# Designing a minibinder against a glutathione-dependent peroxiredoxin

This site on a glutathione-dependent peroxiredoxin mixes acidic side chains, hydrophobic groups and exposed backbone across strands and loops. A binder has to cover the greasy parts without burying polar groups that have no partner.

Target sequence: MVIKVGEKIPSSNFKVLKGETPITISSEELFSNKKTVLFSVPGAFTPKSTNDQVPSYLKKADEIFSLGIEKIYCVSVNDSFVMDAWSKHCKVNGKILMLADGHCEFFTNIGLEMDCTRFTLGYRCERFSMIIDDDIVKSLNVEEPGGPVDISSAKVIVEQLKNENSRK

Starting binder, 83 residues: SELRRKLSEFLSDEEFDRVYGLGSRYFGERGDMYALRQLMASLHFSFKAGPPADTPEEKREVRRRIFRKYMPDEDAERILRKL

Computed backbone of the complex, before any changes:
């Protein structure tokens, strides 16, 4: 089932390329004891992800950090070698950590996997963004499958963070 | 509606009305009409992008998989039995 606001992020493992070596980072290392933003892309190098979504987070990164976010993550089904090359292509310069969910385990556990067999892509993910506070989903923004980058953009995350602070 | 038009390549008007009607009742009772919209959009995308579903049984399996994303398995099967 699709994960809901207020639910805990399930345990998963991700790959990140450190130098030339893939290393494993657990969901606990990524999300426990901190407030983070996570967004997904259906695939590295895809046009909407490369030209719209990632640039929106780069433009807003410092503002997002100023609103109490410790880390910004981007996750895809692509392996860590592809994700590292795409990180360099996008010139993220350390502002976004690119995560590989190469078995689609994380996406499947949160119910946001997509079967793209007819497009010869295999299993992919829906496009979404989240605010995660100490493993708990505080916000979830899921695009309509195949739709534009809209509610999963950095602008909406900034608005949600500001609204969270106003309700205190 | 836009959802009916998109799904018309894959569902008859009768099939659409049955899916949307049962879904609206289920999610309306739970105050979660957003989930209904996501379910219908996911159903459309799964017919378009997923494995070919050319037989009635294959189409029913697509519906089962999508319903189980938005509701407990027992509720999904109950609704599917009415379809």
């Amino acid at each position: 089932m699709v994960i809901k606001v207020g639910e805990k992020i399930p345990s998963s493992n991700f790959k990140v390329l450190k130098g030339e070596t893939p290393i494993t980072i657990s969901s606990e290392e990524l999300f426990s004891n901190k407030k983070t933003v996570l967004f997904s892309v259906p695939g590295a190098f895809t046009p909407k992800s490369t030209n719209d979504q990632v640039p929106s987070y780069l433009k807003k990164a410092d503002e997002i950090f100023s609103l109490g976010i410790e880390k910004i993550y981007c996750v895809s089904v692509n392996d860590s070698f592809v994700m590292d090359a795409w990180s360099k292509h996008c010139k993220v310069n350390g502002k976004i950590l690119m995560l590989a969910d190469g078995h689609c385990e994380f996406f499947t556990n949160i119910g946001l996997e997509m079967d793209c067999t007819r497009f010869t892509l295999g299993y992919r993910c829906e496009r979404f963004s989240m605010i995660i506070d100490d493993d708990i989903v505080k916000s979830l923004n899921v695009e309509e499958p195949g739709g534009p980058v809209d509610i999963s953009s950095a602008k909406v995350i900034v608005e949600q963070l500001k609204n969270e602070n106003s309700r205190k | 509606s836009e959802l009916r038009r998109k799904l018309s390549e894959f569902l008859s008007d009768e099939e659409f009305d049955r899916v949307y009607g049962l879904g609206s009742r289920y999610f309306g009772e739970r105050g979660d009409m957003y989930a209904l919209r996501q379910l219908m959009a996911s159903l459309h995308f799964s017919f378009k992008a997923g494995p070919p579903a050319d037989t009635p049984e294959e189409k029913r399996e697509v519906r089962r998989r999508i319903f189980r994303k938005y509701m407990p398995d027992e509720d999904a099967e109950r609704i599917l039995r009415k379809l």

Every structure here is predicted, and every effect on binding is a computed judgment of the modelled interface, not a measurement. Each trial mutates the baseline, the best design so far. Residues belong to the binder unless marked as the target's.

## Trial 1

With S42Y/F45M/Y70F/P72L, is the complex more or less stable? In helix 3, Ser42 grazes the target and Phe45 packs against target Met114, Cys116, Phe119 and Pro145. Tyr70 and Pro72 rest on target Val2 and Met1, respectively.

Much less stable, by prediction, with no reliable placement of the binder. Losing Phe45's broad ring is a plausible cause, though the mutations cannot be separated.

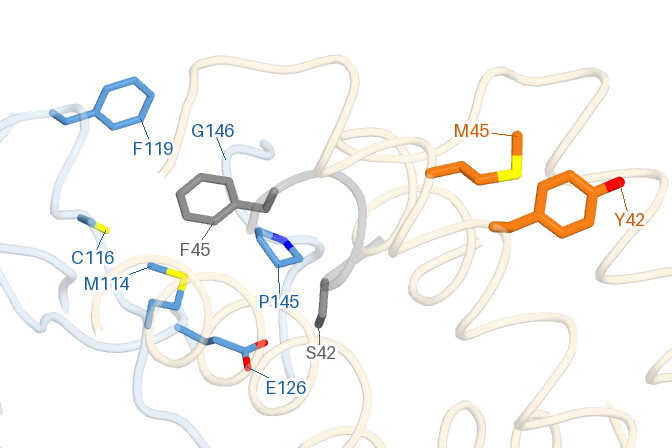
F45M and S42Y are overlaid on the baseline pose near target Met114, Phe119 and Glu126, with old side chains gray, new ones orange and target residues blue. Throughout, dashed lines are the polar contacts of just the one model drawn; the description keeps to bonds found in a majority of the models.

## Trial 2

Consider R37H/K48T/P51N/P52A. Arg37 in helix 3 forms a salt bridge with target Glu144, loop residue Pro51 packs on target Asp115 and Thr117, and the others brush target Arg118. Does binding rise, fall or hold?

Predicted binding falls, and the pose becomes uncertain. Histidine, shorter and mostly neutral, probably cannot sustain the salt bridge.

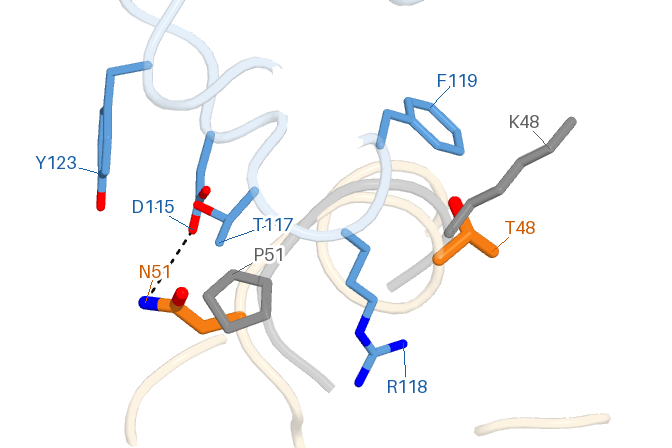
P51N and K48T are shown with target Asp115, Thr117 and Arg118.

## Trial 3

How does F45M/A53E/M71Q/P72N change affinity? Phe45 covers the hydrophobic patch, Ala53 grazes target Arg118, and Met71 and Pro72 lie by target Met1.

Predicted affinity drops sharply, without a dependable pose. F45M recurs from trial 1, hinting that a flexible chain replaces the ring poorly, but both trials also remove Pro72.

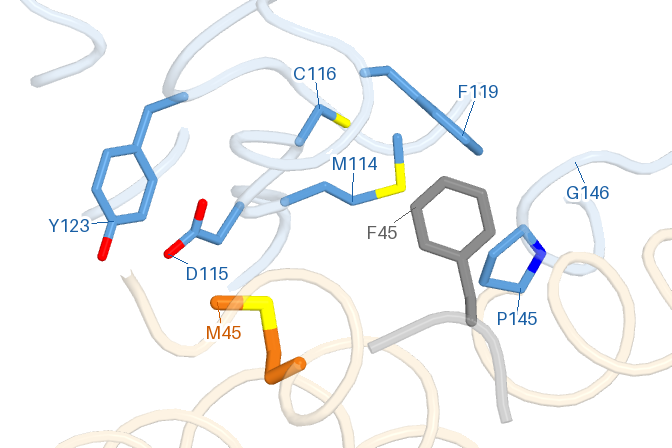
F45M is overlaid on the baseline pose beside target Met114, Cys116 and Phe119.

## Trial 4

True or false: K6V/R37H/R68I/M71I changes binding very little. Lys6 has no lasting target contact, Arg37 pairs with target Glu144, and Arg68 and Met71 skim target Met1.

False; predicted binding deteriorates and the docking is unresolved. Arg37 is the only substantial contact replaced, which strengthens the case for its salt bridge.

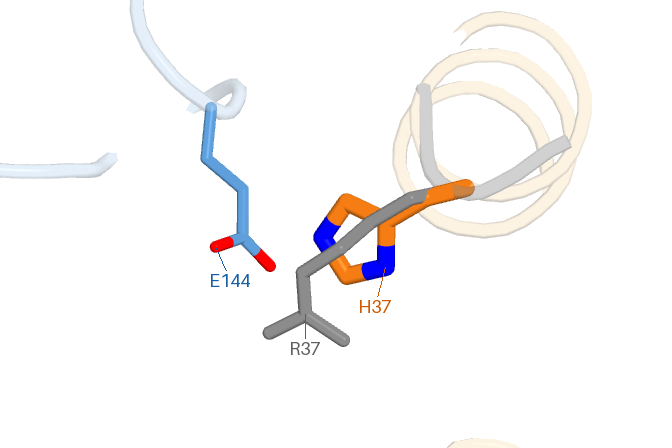
R37H is shown with target Glu144.

## Trial 5

Before Y34Q/P51R goes on the order sheet, does it hurt binding? Tyr34 in helix 3 hydrogen-bonds to the backbone of target Val142, and Pro51 lies against target Asp115 and Thr117.

No, it is predicted to help, and both mutations enter the baseline. Gln34 makes no lasting contact, while Arg51 keeps the packing on target Thr117 and hydrogen-bonds through its backbone to target Asp115. Replacing proline frees a backbone NH, which may explain the gain.

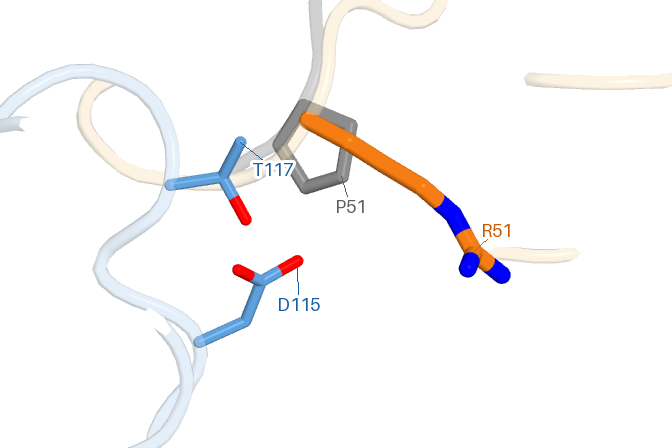
P51R is shown with target Asp115 and Thr117.

## Trial 6

Does R51N/M71K make the complex more or less stable? Arg51 holds the new bond to target Asp115, and Met71 only brushes target Met1.

Far less stable, in the prediction, with no clear pose. Asparagine also has a backbone NH, so that alone seems insufficient. Arginine's length or charge may matter, or Lys71 may be responsible.

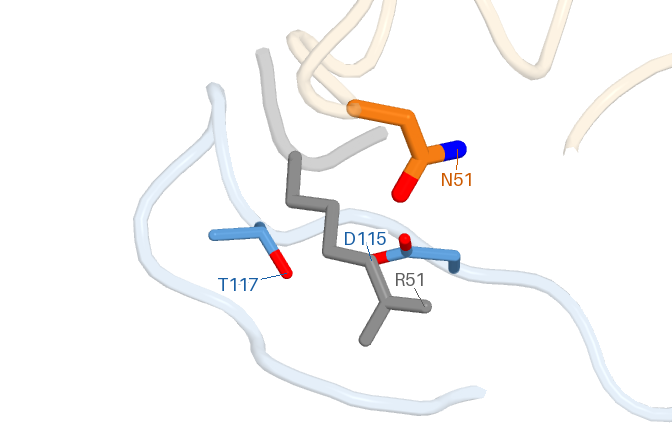
R51N is overlaid on the baseline pose near target Asp115 and Thr117.

## Trial 7

Consider L7F/S42N/R51K/R78E. Leu7 and Arg78 make no regular target contact, Ser42 grazes target Glu126 and Pro145, and Arg51 bonds to target Asp115. Does binding rise, fall or hold?

Predicted binding rises, and all four mutations carry forward. Asn42 hydrogen-bonds to target Glu126, Lys51 keeps the backbone bond, and Ala41 regains its packing on target Glu144. Phe7 and Glu78 remain out of contact. Asparagine's longer reach toward the carboxylate may be what helps.

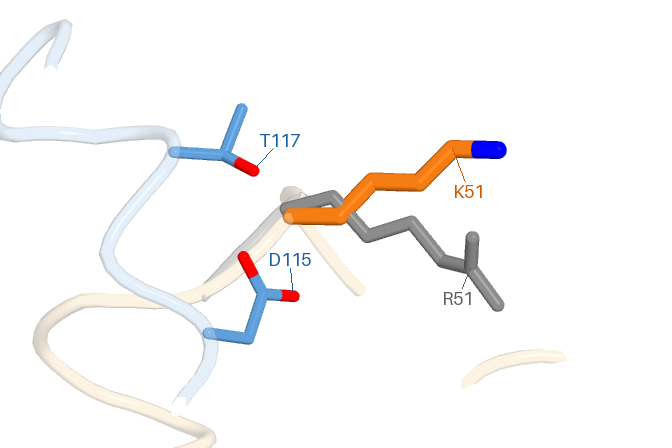
R51K is shown with target Asp115 and Thr117.

## Trial 8

How does N42R/F47Y/A49V/R65L change affinity? Asn42 bonds to target Glu126, while Phe47 and Arg65 make glancing contacts. Ala49, ending helix 3, pairs its backbone with those of target Thr117 and Arg118 and packs on target Phe119.

Predicted affinity is about unchanged, so the baseline stays. Arg42 forms a salt bridge with target Glu126 and bonds to the backbone of target Glu143, and Val49 adds packing on target Cys116. However, Phe45 loses target Cys116 and Phe119, so gains and losses may cancel.

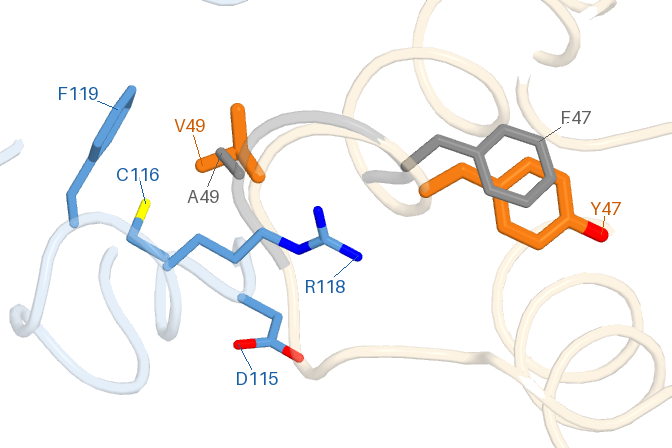
A49V and F47Y are shown with target Cys116, Arg118 and Phe119.

## Trial 9

True or false: F47L/K48M/R68H/K69H changes binding very little. The first three positions touch only lightly. Lys69 in helix 4 bonds to the backbones of target Val2, Gly111 and Glu113 and forms salt bridges with target Glu113 and Glu126.

False; predicted binding deteriorates badly, leaving no trustworthy pose. Histidine probably lacks the reach and charge to serve lysine's partners.

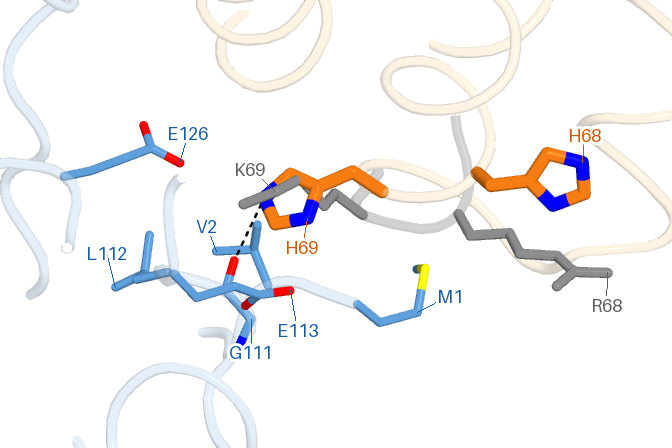
K69H and R68H are shown with target Val2, Gly111, Glu113 and Glu126.

## Trial 10

Would ordering F45V/K51R/R68D/Y70M cost any binding? Phe45 covers the hydrophobic patch, Lys51 bonds to target Asp115, Arg68 skims target Met1, and Tyr70 packs on target Val2.

Yes, the predicted loss is large and the placement uncertain. Arg51 has been tolerated before, so suspicion falls on the others, especially valine, which seems too small for the patch.

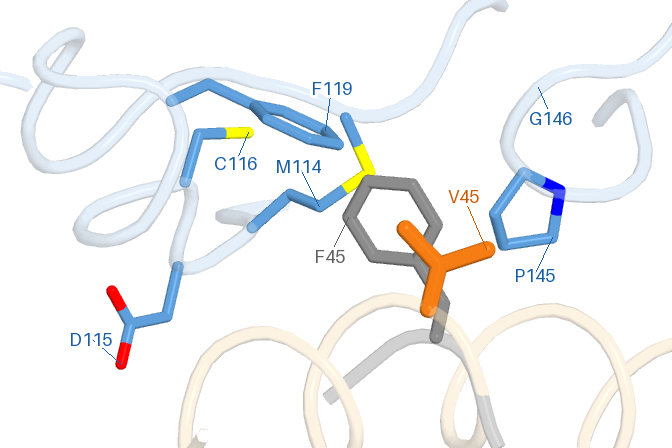
F45V is overlaid on the baseline pose beside target Met114, Phe119 and Pro145.

## Trial 11

Is the complex more or less stable with F47L/A49N/K51V/A53Y? Phe47 and Ala53 graze target Arg118, Ala49 pairs with the target's loop backbone, and Lys51 bonds to target Asp115.

It is modelled as much less stable. Asn49 keeps the backbone bond to target Arg118 but loses that to target Thr117. Val51 retains its backbone bond and packs on target Thr117. Weaker pairing and the lost positive charge may both contribute.

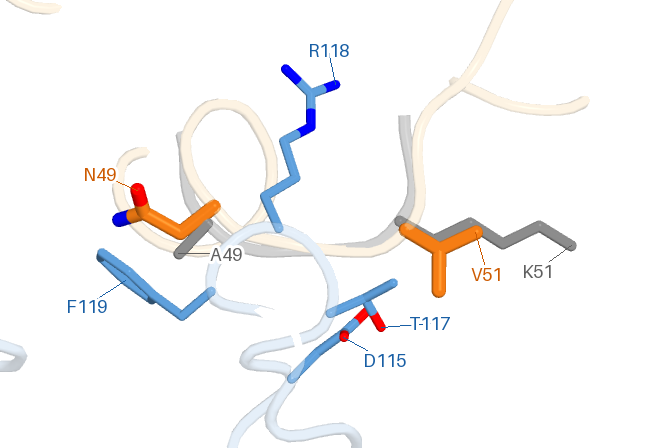
A49N and K51V are shown with target Asp115, Thr117, Arg118 and Phe119.

## Trial 12

Consider Q38M/K48V/K51R/P52R. Gln38 in helix 3 now only brushes target Val142, Lys48 and Pro52 skim target Arg118, and Lys51 bonds to target Asp115. Does binding rise, fall or hold?

Predicted binding rises, making this the baseline. Met38 packs on target Val142 and Glu144, Arg51 keeps the bond, and Val48 and Arg52 stay peripheral. Asn42 gains packing on target Pro145 and Phe47 a backbone bond to target Arg118, while Ala41 loosens from target Glu144. Methionine's flexible, nonpolar chain plausibly improves the fit.

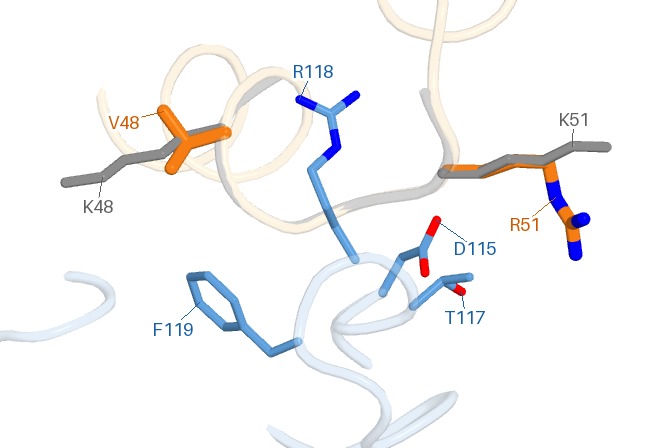
K51R and K48V are shown with target Asp115, Arg118 and Phe119.

## Trial 13

What does A41E/G50A/R68V/M71Q do to affinity? Ala41 sits by target Glu144 and Pro145, Gly50 skims the target loop around Thr117, and the others graze target Met1.

Predicted affinity falls steeply, with no settled pose. Glu41 may crowd and repel target Glu144, and the binder's loop may need glycine's flexibility.

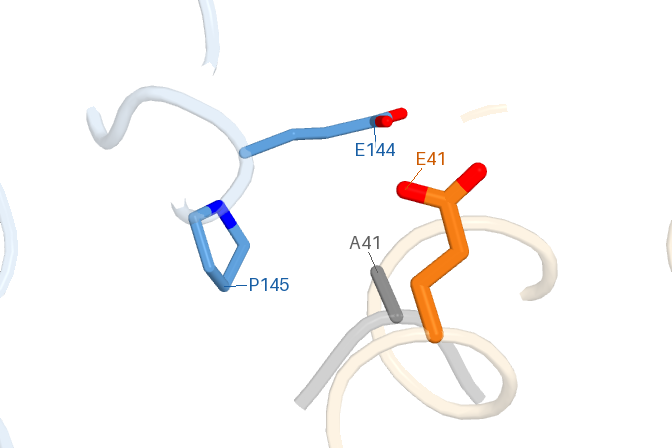
A41E is overlaid on the baseline pose near target Glu144 and Pro145.

## Trial 14

True or false: F45Y/V48R/R51L/R52K changes binding very little. Phe45 covers the hydrophobic patch, Arg51 bonds to target Asp115, and the others brush target Arg118.

False; predicted binding is far weaker. Tyr45 keeps target Met114 and Pro145 but loses Cys116 and Phe119. Leu51 packs on target Thr117 without the backbone bond, and Lys69 stops packing on target Val2. The added hydroxyl may suit the nonpolar patch poorly, though the change at 51 could matter too.

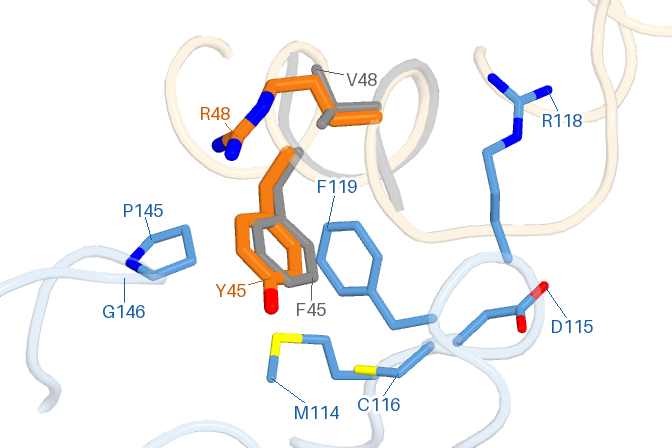
F45Y and V48R are shown with target Met114, Cys116, Arg118 and Phe119.

## Trial 15

Before we order F45L/A49N/R51K/K69E, does it hurt binding? Phe45 covers the patch, Ala49 and Arg51 hold the target's loop, and Lys69 pairs with target Glu126.

Yes, predicted binding suffers greatly and no convincing pose emerges. Glu69 likely meets repulsion from target Glu113 and Glu126, and the changes at 45 and 49 may compound it.

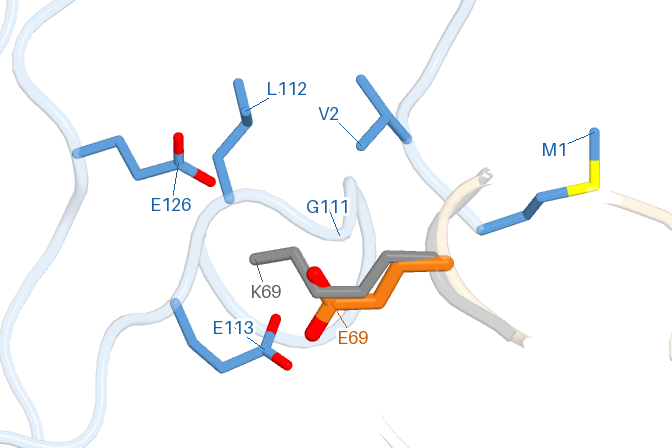
K69E is overlaid on the baseline pose near target Gly111, Glu113 and Glu126.

## Trial 16

Would A41V/G50A/Y70K/P72I leave the complex more or less stable? Ala41 and Gly50 touch lightly, while Tyr70 and Pro72 pack on target Val2 and Met1.

Far less stable, by computation, with the binder's position in doubt. As in trial 13, positions 41 and 50 both grow, suggesting crowding, but lost packing on the target's N-terminus is another possibility.

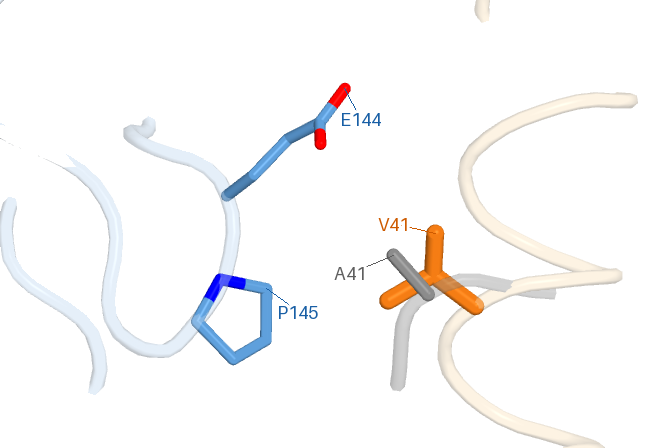
A41V is overlaid on the baseline pose beside target Glu144 and Pro145.

## Trial 17

Consider M38L/R52K/A53H/R68K. Met38 packs on target Val142 and Glu144, Arg52 and Ala53 graze target Arg118, and Arg68 skims target Met1. Does binding rise, fall or hold?

Predicted binding falls sharply. Leu38 packs only on target Val142, and Phe47 and Ala49 lose their backbone bonds to the target's loop. New salt bridges, from Asp54 to target Arg118 and Arg65 to target Asp115, apparently cannot make up for that.

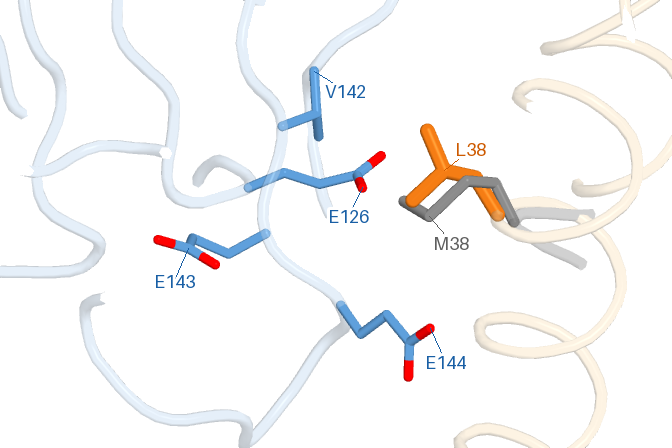
M38L is shown with target Val142 and Glu144.

## What this target wants

The best design comes from trial 12 and carries L7F/Y34Q/Q38M/S42N/K48V/P51R/P52R/R78E. Its modelled interface is confident, and its predicted binding is far better than the starting binder's.

Final sequence: SELRRKFSEFLSDEEFDRVYGLGSRYFGERGDMQALRMLMANLHFSFVAGRRADTPEEKREVRRRIFRKYMPDEDAEEILRKL

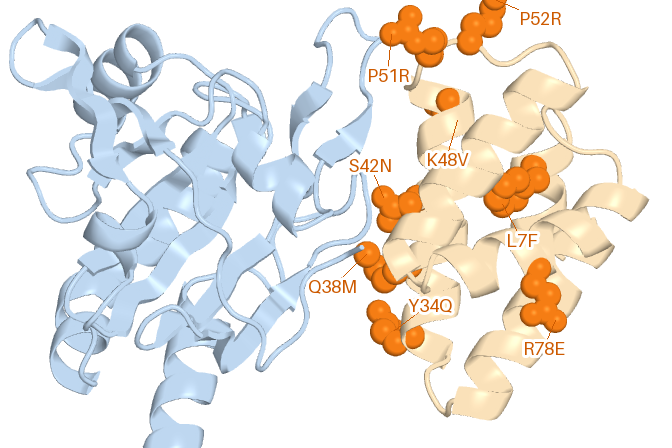
The final complex shows the target in pale blue, the binder in pale orange and the changed side chains as orange spheres.

Because mutations come in groups, each preference is an inference. The predictions favor phenylalanine at 45 against target Met114, Cys116, Phe119 and Pro145, with methionine at 38 over target Val142 and Glu144. They favor long cations by the target's acids: Arg37 for Glu144, Lys69 for Glu126 and nearby backbone, and arginine or lysine at 51 by Asp115. Position 42 suits a hydrogen-bond donor that reaches target Glu126.

They also favor keeping the backbone bonds from Phe47 and Ala49 to the target loop at Thr117 and Arg118, and the packing of Tyr70 and Pro72 on the target's N-terminus. They argue against replacing Phe45, removing the positive charges at 37, 51 or 69, enlarging Ala41 and Gly50 together, or trading backbone pairing for peripheral salt bridges.